A tyrosine on a strand near the target's N-terminus is the landmark of this site, with a ring to pack against and a hydroxyl for hydrogen bonding. The target is a MoaD/ThiS family protein from Clostridia, and the binder is a nanobody.

Target: MRVNVHFYADGIDMFVPGAKFGEKVQVDVPSDSTVGDVLKQLGIPVNVFTLVVNGKVTTSEKKCSENDTIYLLEAVNGA

Starting nanobody: EVQLVESGGGLVQAGGSLRLSCVASGITDGLGASAWYRQPPGNERDWVATIVEETEVYADSVKGRFTVSRDNAKNTLYLQMNSLEPEDTATYYCWDYRHRIWGQGTLVTVSS

Predicted structure:
């Protein structure tokens, strides 16, 4: 199963060396994988960034579908 | 220097509509991802909506009533607010994820 990950967060290079704002990567994962499984394969902690899939803020527990796009956004809470 | 300026706020009756604008100036590298936040009187700033590429994401409290959009030719974000309720009263701010900046805000007051 192929999933797309788009980085729209300033701190992503702390976890993915060389990653830049707006950069996109493709990840091949098993067909029963969650968003959290995709993030772990990239070395990204599951609780640092806001996760958006299919037009919804979601959690790392959401199951992925073929060609899903996961947006990683800076978490801007109350600040 | 990048600056964001919100406008379109005002006083409106419950059930009414407003359209907010956020004009970005000094942009050379595009907006990429942008959001609307709001700060109700005496409260913290709350997330309202985000637009990233062609994807729109909304807080549950505004879903179905608000629409975020972008005009890239004008470097302008919009927030169309329909079916307004008194709980929507707040100062509305735009946020730019790429440049990590806020606008100065525009006040929306919804009367019952």
């Amino acid at each position: 199963m192929r999933v797309n990950v788009h980085f729209y967060a300033d701190g992503i290079d702390m976890f993915v060396p060389g990653a830049k704002f707006g950069e996109k990567v493709q990840v091949d994962v098993p067909s029963d994988s969650t968003v959290g499984d995709v993030l772990k394969q990239l070395g990204i902690p599951v609780n640092v960034f806001t996760l958006v899939v299919n037009g919804k803020v979601t959690t790392s527990e959401k199951k992925c579908s073929e060609n899903d796009t996961i947006y990683l956004l800076e978490a801007v809470n109350g600040a | 220097e990048v600056q964001l300026v919100e406008s379109g706020g005002g006083l409106v009756q419950a059930g009414g509509s407003l359209r907010l604008s956020c004009v970005a100036s000094g942009i050379t590298d595009g907006l990429g991802a942008s959001a609307w936040y709001r700060q109700p009187p005496g409260n913290e700033r709350d997330w309202v909506a985000t637009i990233v590429e062609e994807t729109e994401v909304y807080a549950d409290s505004v879903k179905g009533r608000f629409t975020v959009s972008r005009d890239n030719a004008k470097n302008t974000l919009y927030l169309q607010m329909n079916s307004l309720e008194p709980e929507d009263t707040a100062t509305y701010y735009c946020w730019d994820y790429r440049h990590r900046i806020w606008g100065q805000g525009t006040l929306v007051t919804v009367s019952s």

All structures and binding effects here come from computational prediction, not from bench experiments. Numbering runs sequentially along each chain rather than by an antibody scheme, and residues are the binder's unless marked as the target's. Each design is built on the incumbent, the best so far.

## Design 1

The swaps p.Thr50Asn/p.Glu56Gln/p.Val57Ile all lie in CDR2. The starting nanobody has no reliable pose, so the old residues have no assignable partners. The predicted outcome for engagement of the target is a loss. The variant cannot be placed either, so contacts offer no explanation.

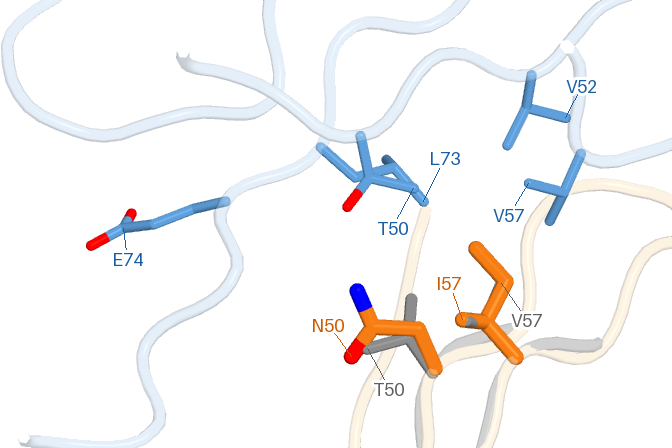
Swaps p.Thr50Asn/p.Val57Ile near target Val52, Val57 and Leu73, with the old binder overlaid on the new pose (old side chains gray, new orange, target blue). Throughout, dashed lines are the polar contacts of just the one model drawn; some don't hold up in repeat predictions, and the text doesn't count them.

## Design 2

The swap p.Glu53Asp shortens a CDR2 acid whose partners are likewise unknown. This variant is predicted to associate less readily than the incumbent. Its pose remains uncertain, and so does the reason.

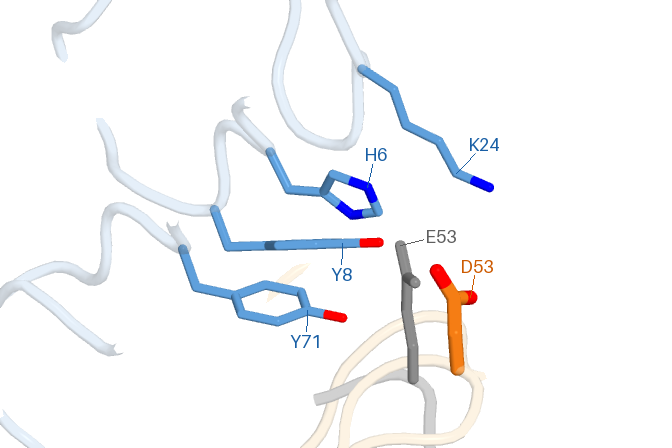
The p.Glu53Asp swap beside target His6, Tyr8, Lys24 and Tyr71.

## Design 3

Still on the unplaced starting nanobody, p.Thr50Leu/p.Thr55Val/p.His99Arg changes two CDR2 threonines and a CDR3 histidine. What happens to predicted binding is that it goes up sharply, and this becomes the incumbent.

A defined pose appears, with Leu50 against target Val52 and Val55 against target Tyr71, while Arg99 has no consistent partner. Nonpolar side chains probably suit these strand residues better than threonine hydroxyls, which are costly to bury, though no single swap can take the credit.

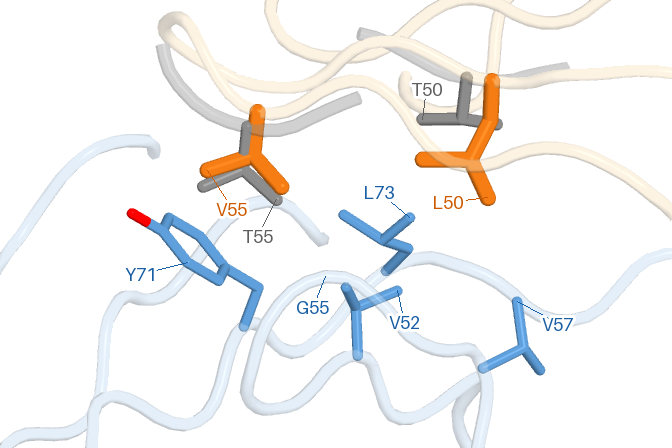
Swaps p.Thr50Leu/p.Thr55Val with target Val52, Tyr71 and Leu73.

## Design 4

Next is p.Leu31Ile/p.Val52Ile/p.Arg98Gly. Leu31 in CDR1 makes no lasting contact, Val52 in CDR2 nestles among target Tyr8, Tyr71 and Leu73, and Arg98 in CDR3 lies against target Phe21 and forms a salt bridge with target Asp10.

The modelled outcome is a large loss, leaving no trustworthy pose. Isoleucine may crowd a snug spot, and glycine removes the arginine's contacts while loosening the loop, but their effects cannot be separated.

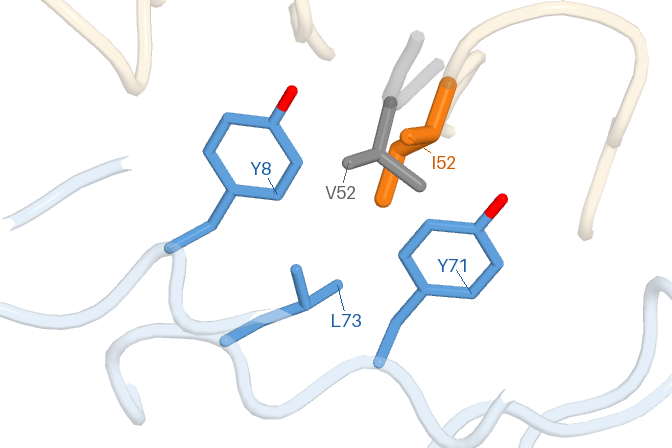
The p.Val52Ile swap among target Tyr8, Tyr71 and Leu73.

## Design 5

In CDR1, p.Asp29Ser replaces an acid that has no regular contact with the target. The variant is expected to associate less readily than the incumbent. Ser29 finds no partner either, so the contacts don't account for the drop.

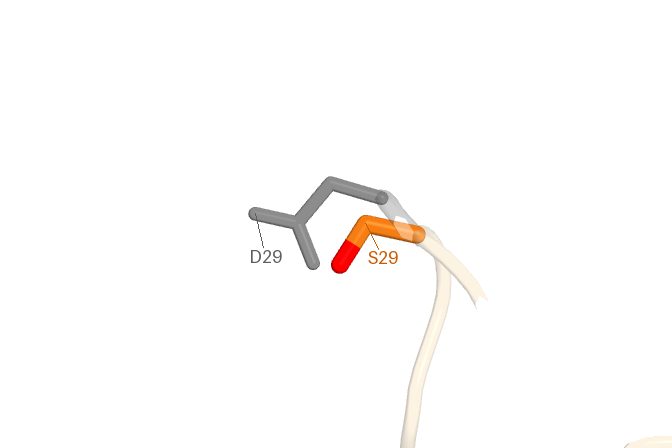
The p.Asp29Ser swap, with no target residue near enough to draw.

## Design 6

The set p.Glu53Ile/p.Val55Ile/p.Tyr97Arg spans CDR2 and CDR3. Glu53 hydrogen-bonds to target His6, Tyr8 and Tyr71, rests against both tyrosines, and forms a salt bridge with target Lys24. Val55 meets target Tyr71, and Tyr97 covers target Leu73 and Val76.

Predicted binding goes down steeply, and the pose becomes uncertain. Isoleucine cannot reproduce the glutamate's polar network, and arginine brings charge to a greasy patch, so either could be responsible, as could the extra bulk at 55.

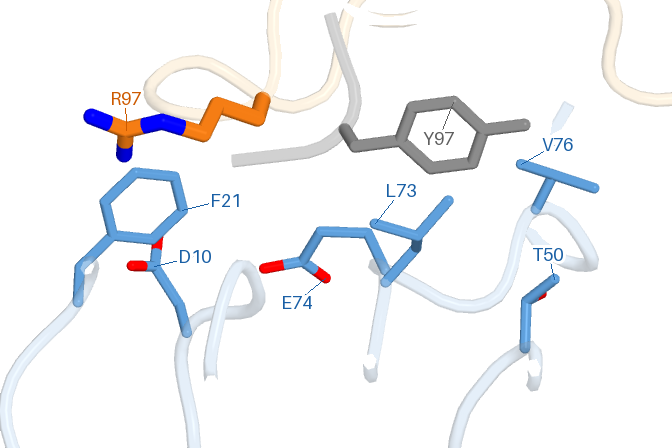
The p.Tyr97Arg swap near target Phe21, Leu73, Glu74 and Val76.

## Design 7

Here p.Glu53Phe alone replaces the glutamate that links target His6, Tyr8, Lys24 and Tyr71. The computed outcome for engagement is a large loss, with no dependable pose. An aromatic ring might seem a natural neighbor for tyrosines, but this spot apparently needs hydrogen-bond acceptors and a negative charge.

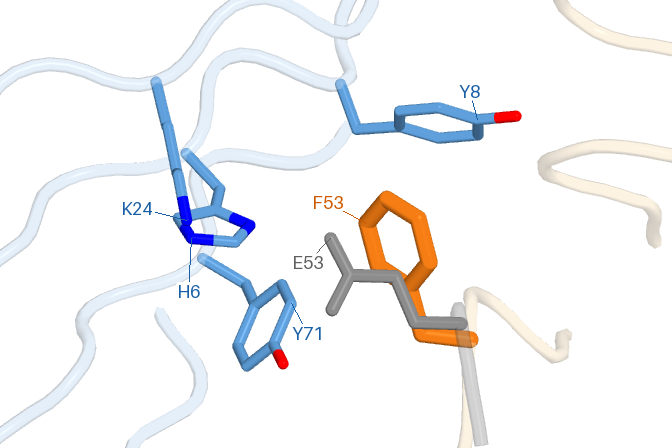
The p.Glu53Phe swap beside target His6, Tyr8, Lys24 and Tyr71.

## Design 8

With p.Val57Arg, a long cation replaces the CDR2 valine resting on target loop residues Gly55 and Lys56. The variant is predicted to associate far less readily than the incumbent and cannot be placed reliably. Arginine may be too bulky here, and target Lys56 may repel it.

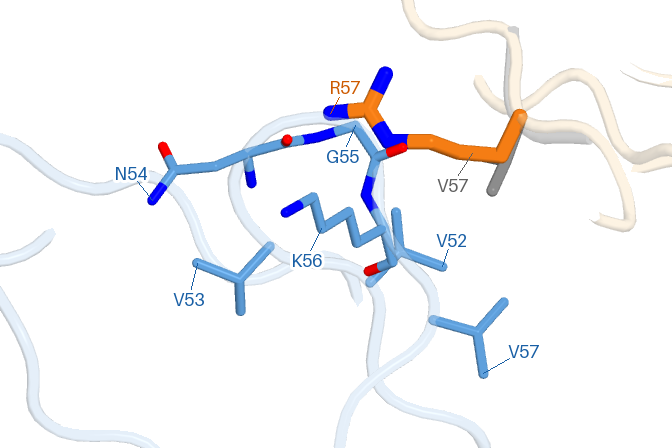
The p.Val57Arg variant overlaid on the earlier pose, near target Val52, Gly55 and Lys56.

## Design 9

In p.Gly30Asn/p.Gly32Glu/p.Leu50Thr, two CDR1 glycines gain side chains and position 50 reverts. Gly30 has no stable contact, Gly32 grazes target Tyr8 and Phe21, and Leu50 sits on target Val52. What happens to modelled binding is that it goes up, and all three swaps pass into the new incumbent.

Glu32 lies against target Tyr8 and hydrogen-bonds to it, Asn30 has no partner, and Thr50 only brushes target Leu73. The pose also shifts. Ala33 moves from target Leu73 to target Tyr8, Val57 gains target Val52, Tyr97 gains target Phe21, and Arg98 leaves target Asp10, breaking that salt bridge. Glu32's new bond is a plausible source of the gain, but this design doesn't isolate it.

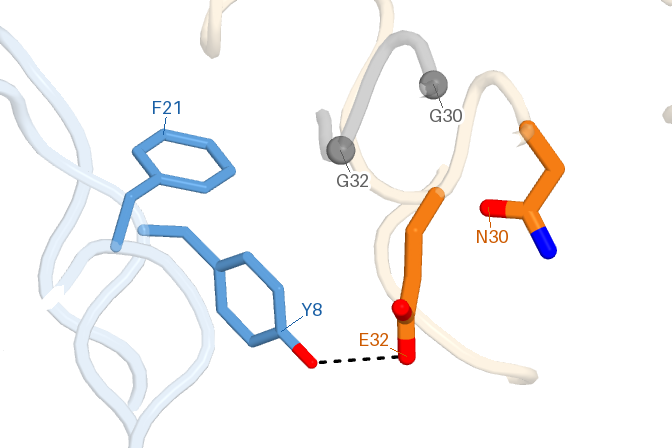
Swaps p.Gly30Asn/p.Gly32Glu with target Tyr8 and Phe21.

## Design 10

The swaps p.Ala33Glu/p.Val57Ile/p.Arg98Gly alter each CDR. Ala33 touches target Tyr8, Val57 fits against target Val52, Gly55 and Lys56, and Arg98 leans on target Phe21.

The predicted outcome is a large loss, and no clear pose survives. Crowding at 33 or 57 could contribute. Gly98 also featured in design 4, but again it has company.

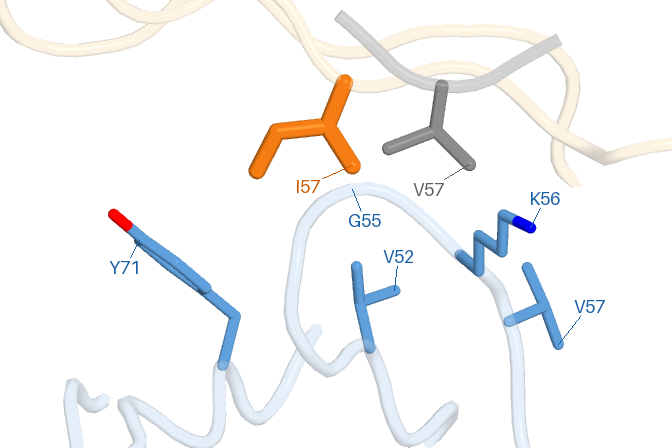
The p.Val57Ile swap near target Val52, Gly55, Lys56 and Tyr71.

## Design 11

Now p.Val55Thr/p.Arg98Lys/p.Arg99Tyr changes the valine on target Tyr71, the arginine on target Phe21 and its unengaged neighbor. The variant is expected to associate far less readily than the incumbent.

Lys98 keeps the contact with target Phe21 and Tyr99 remains unengaged, but Thr55 merely skims target Gly55 and Tyr71. Trading a methyl for a hydroxyl probably weakens that packing, consistent with design 3, although position 99 changes in both designs too.

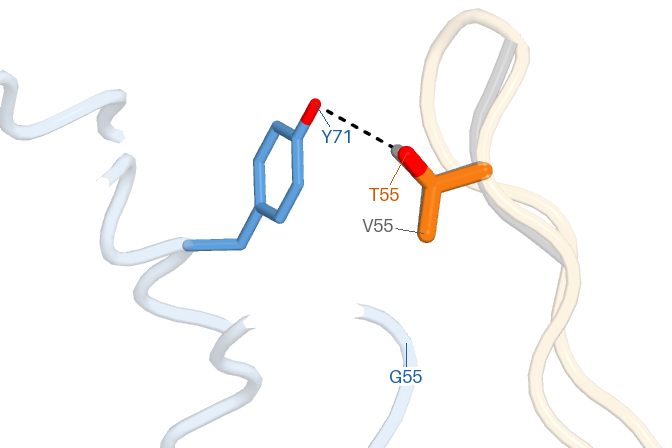
The p.Val55Thr swap with target Gly55 and Tyr71.

## Design 12

The swap p.Glu32Asp trims a methylene from the acid bonded to target Tyr8. Computed binding goes down sharply, and the pose is no longer well defined. Since the charge is unchanged, reach is the likely issue: aspartate may fall short of the tyrosine.

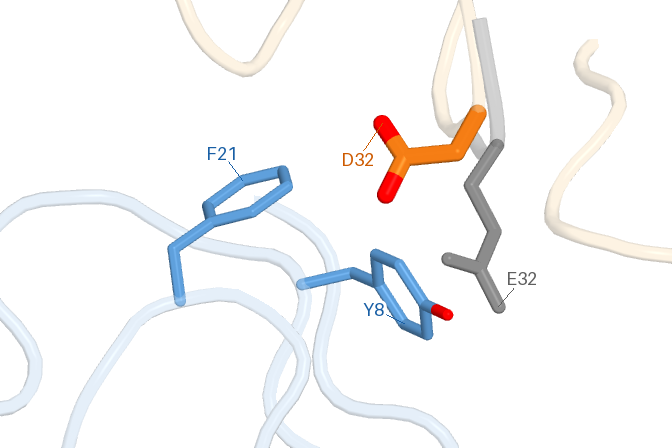
The p.Glu32Asp swap beside target Tyr8 and Phe21.

## Design 13

The reversion p.Asn30Gly removes a CDR1 side chain with no persistent target contact. The predicted outcome for engagement is essentially no change, and the incumbent keeps Asn30. Glycine has no partner either, suggesting that Asn30 is a passenger in design 9.

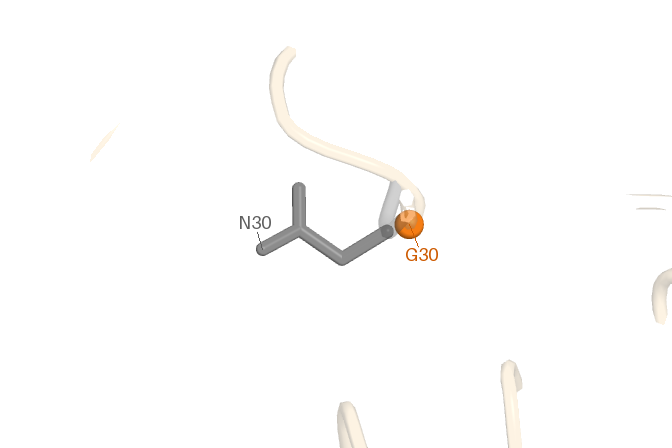
The p.Asn30Gly swap, with no target residue within drawing distance.

## Design 14

With p.Val52Met/p.Glu53Thr/p.Tyr97Val, three contacting residues change. Val52 sits among target Tyr8, Tyr71 and Leu73, Glu53 holds its polar network, and Tyr97 spans target Phe21 and Leu73.

The variant is modelled to associate far less readily than the incumbent, without a credible pose. Threonine lacks glutamate's reach and charge, methionine may overfill its space, and valine covers less than tyrosine. Any of these could contribute.

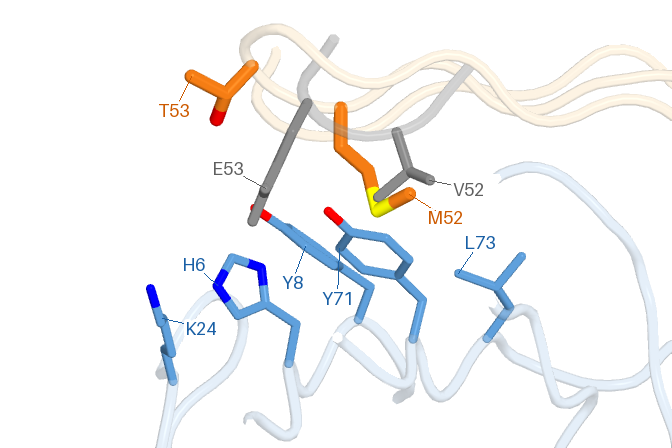
Swaps p.Val52Met/p.Glu53Thr among target His6, Tyr8, Lys24, Tyr71 and Leu73.

## Design 15

The swaps here are p.Glu53Gln/p.Tyr97Arg/p.Arg100Glu. Glu53 and Tyr97 have the contacts just described, while Arg100 in CDR3 lies against target Asp10 and Glu74, forming a salt bridge with the latter.

What happens to predicted binding is that it falls a long way, leaving the pose unresolved. Glutamine cannot form the salt bridge with target Lys24, Arg97 gives up the aromatic ring, and Glu100 would face acids. Mismatched charge is a reasonable guess, though no one swap is singled out.

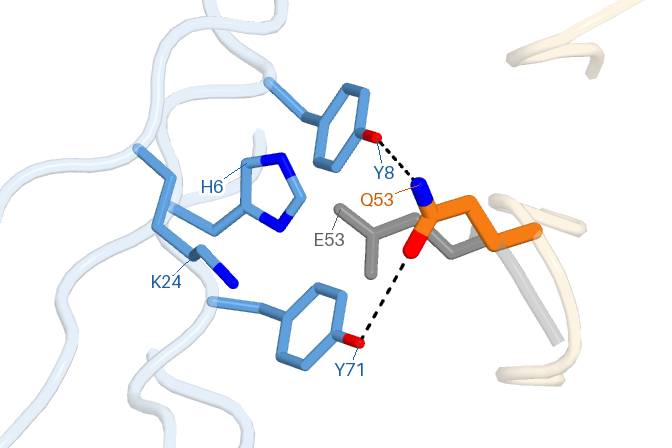
The p.Glu53Gln swap beside target His6, Tyr8, Lys24 and Tyr71.

## Design 16

On its own, p.Thr50Leu restores leucine where threonine only brushes target Leu73. The predicted outcome for engagement is an improvement, and the swap is kept.

Leu50 now packs against target Leu73, and Tyr97 adds a contact with target Glu74. The larger nonpolar side chain probably fills space that threonine leaves open. Together with design 13, this points to Glu32 as the useful swap in design 9.

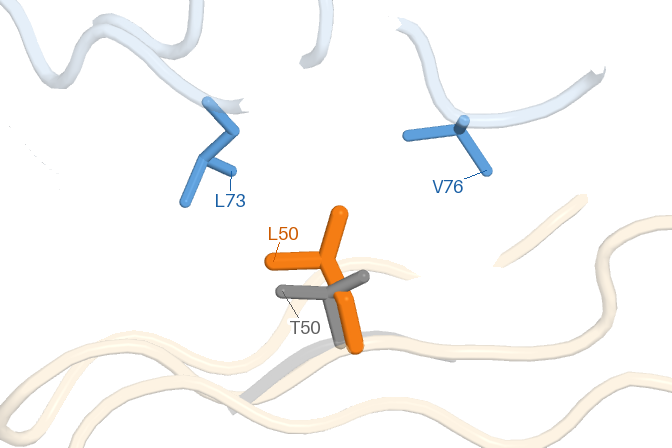
The p.Thr50Leu swap with target Leu73 and Val76.

## What this target wants

Design 16 is the overall best, with a confidently modelled interface and far better predicted binding than the start. It carries p.Gly30Asn/p.Gly32Glu/p.Thr50Leu/p.Thr55Val/p.His99Arg.

Final nanobody: EVQLVESGGGLVQAGGSLRLSCVASGITDNLEASAWYRQPPGNERDWVALIVEEVEVYADSVKGRFTVSRDNAKNTLYLQMNSLEPEDTATYYCWDYRRRIWGQGTLVTVSS

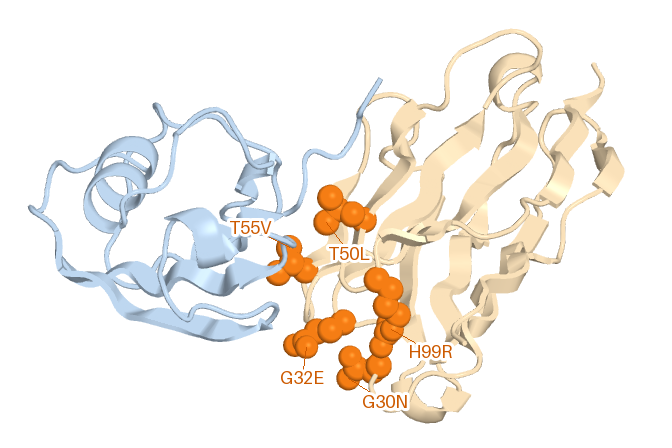
The final complex, with the target pale blue, the binder pale orange and side chains that differ from the start as orange spheres.

The predictions favor two glutamates around target Tyr8: Glu32, and Glu53, which also reaches target His6, Lys24 and Tyr71. Beside them, they favor nonpolar packing on the target's strands, with leucine at 50 and compact valines at 52, 55 and 57. Single swaps support the choices at 32, 50, 53 and 57, while those at 52 and 55 rest on combined swaps.

In CDR3, the favored arrangement has aromatic Tyr97 over target Phe21 and Leu73, Arg98 on target Phe21, and Arg100 paired with target Glu74, again on combined evidence. Small Ala33 sits against target Tyr8. Framework Tyr37 and Trp47, never varied, meet target Val76 and Val57 respectively.

The predictions argue against shortening either glutamate, making 53 hydrophobic or putting arginine at 57, and more tentatively against charge at 33 or 97 and glycine at 98. They also favor Asp29 over serine, so a residue without a visible contact is not automatically free to change.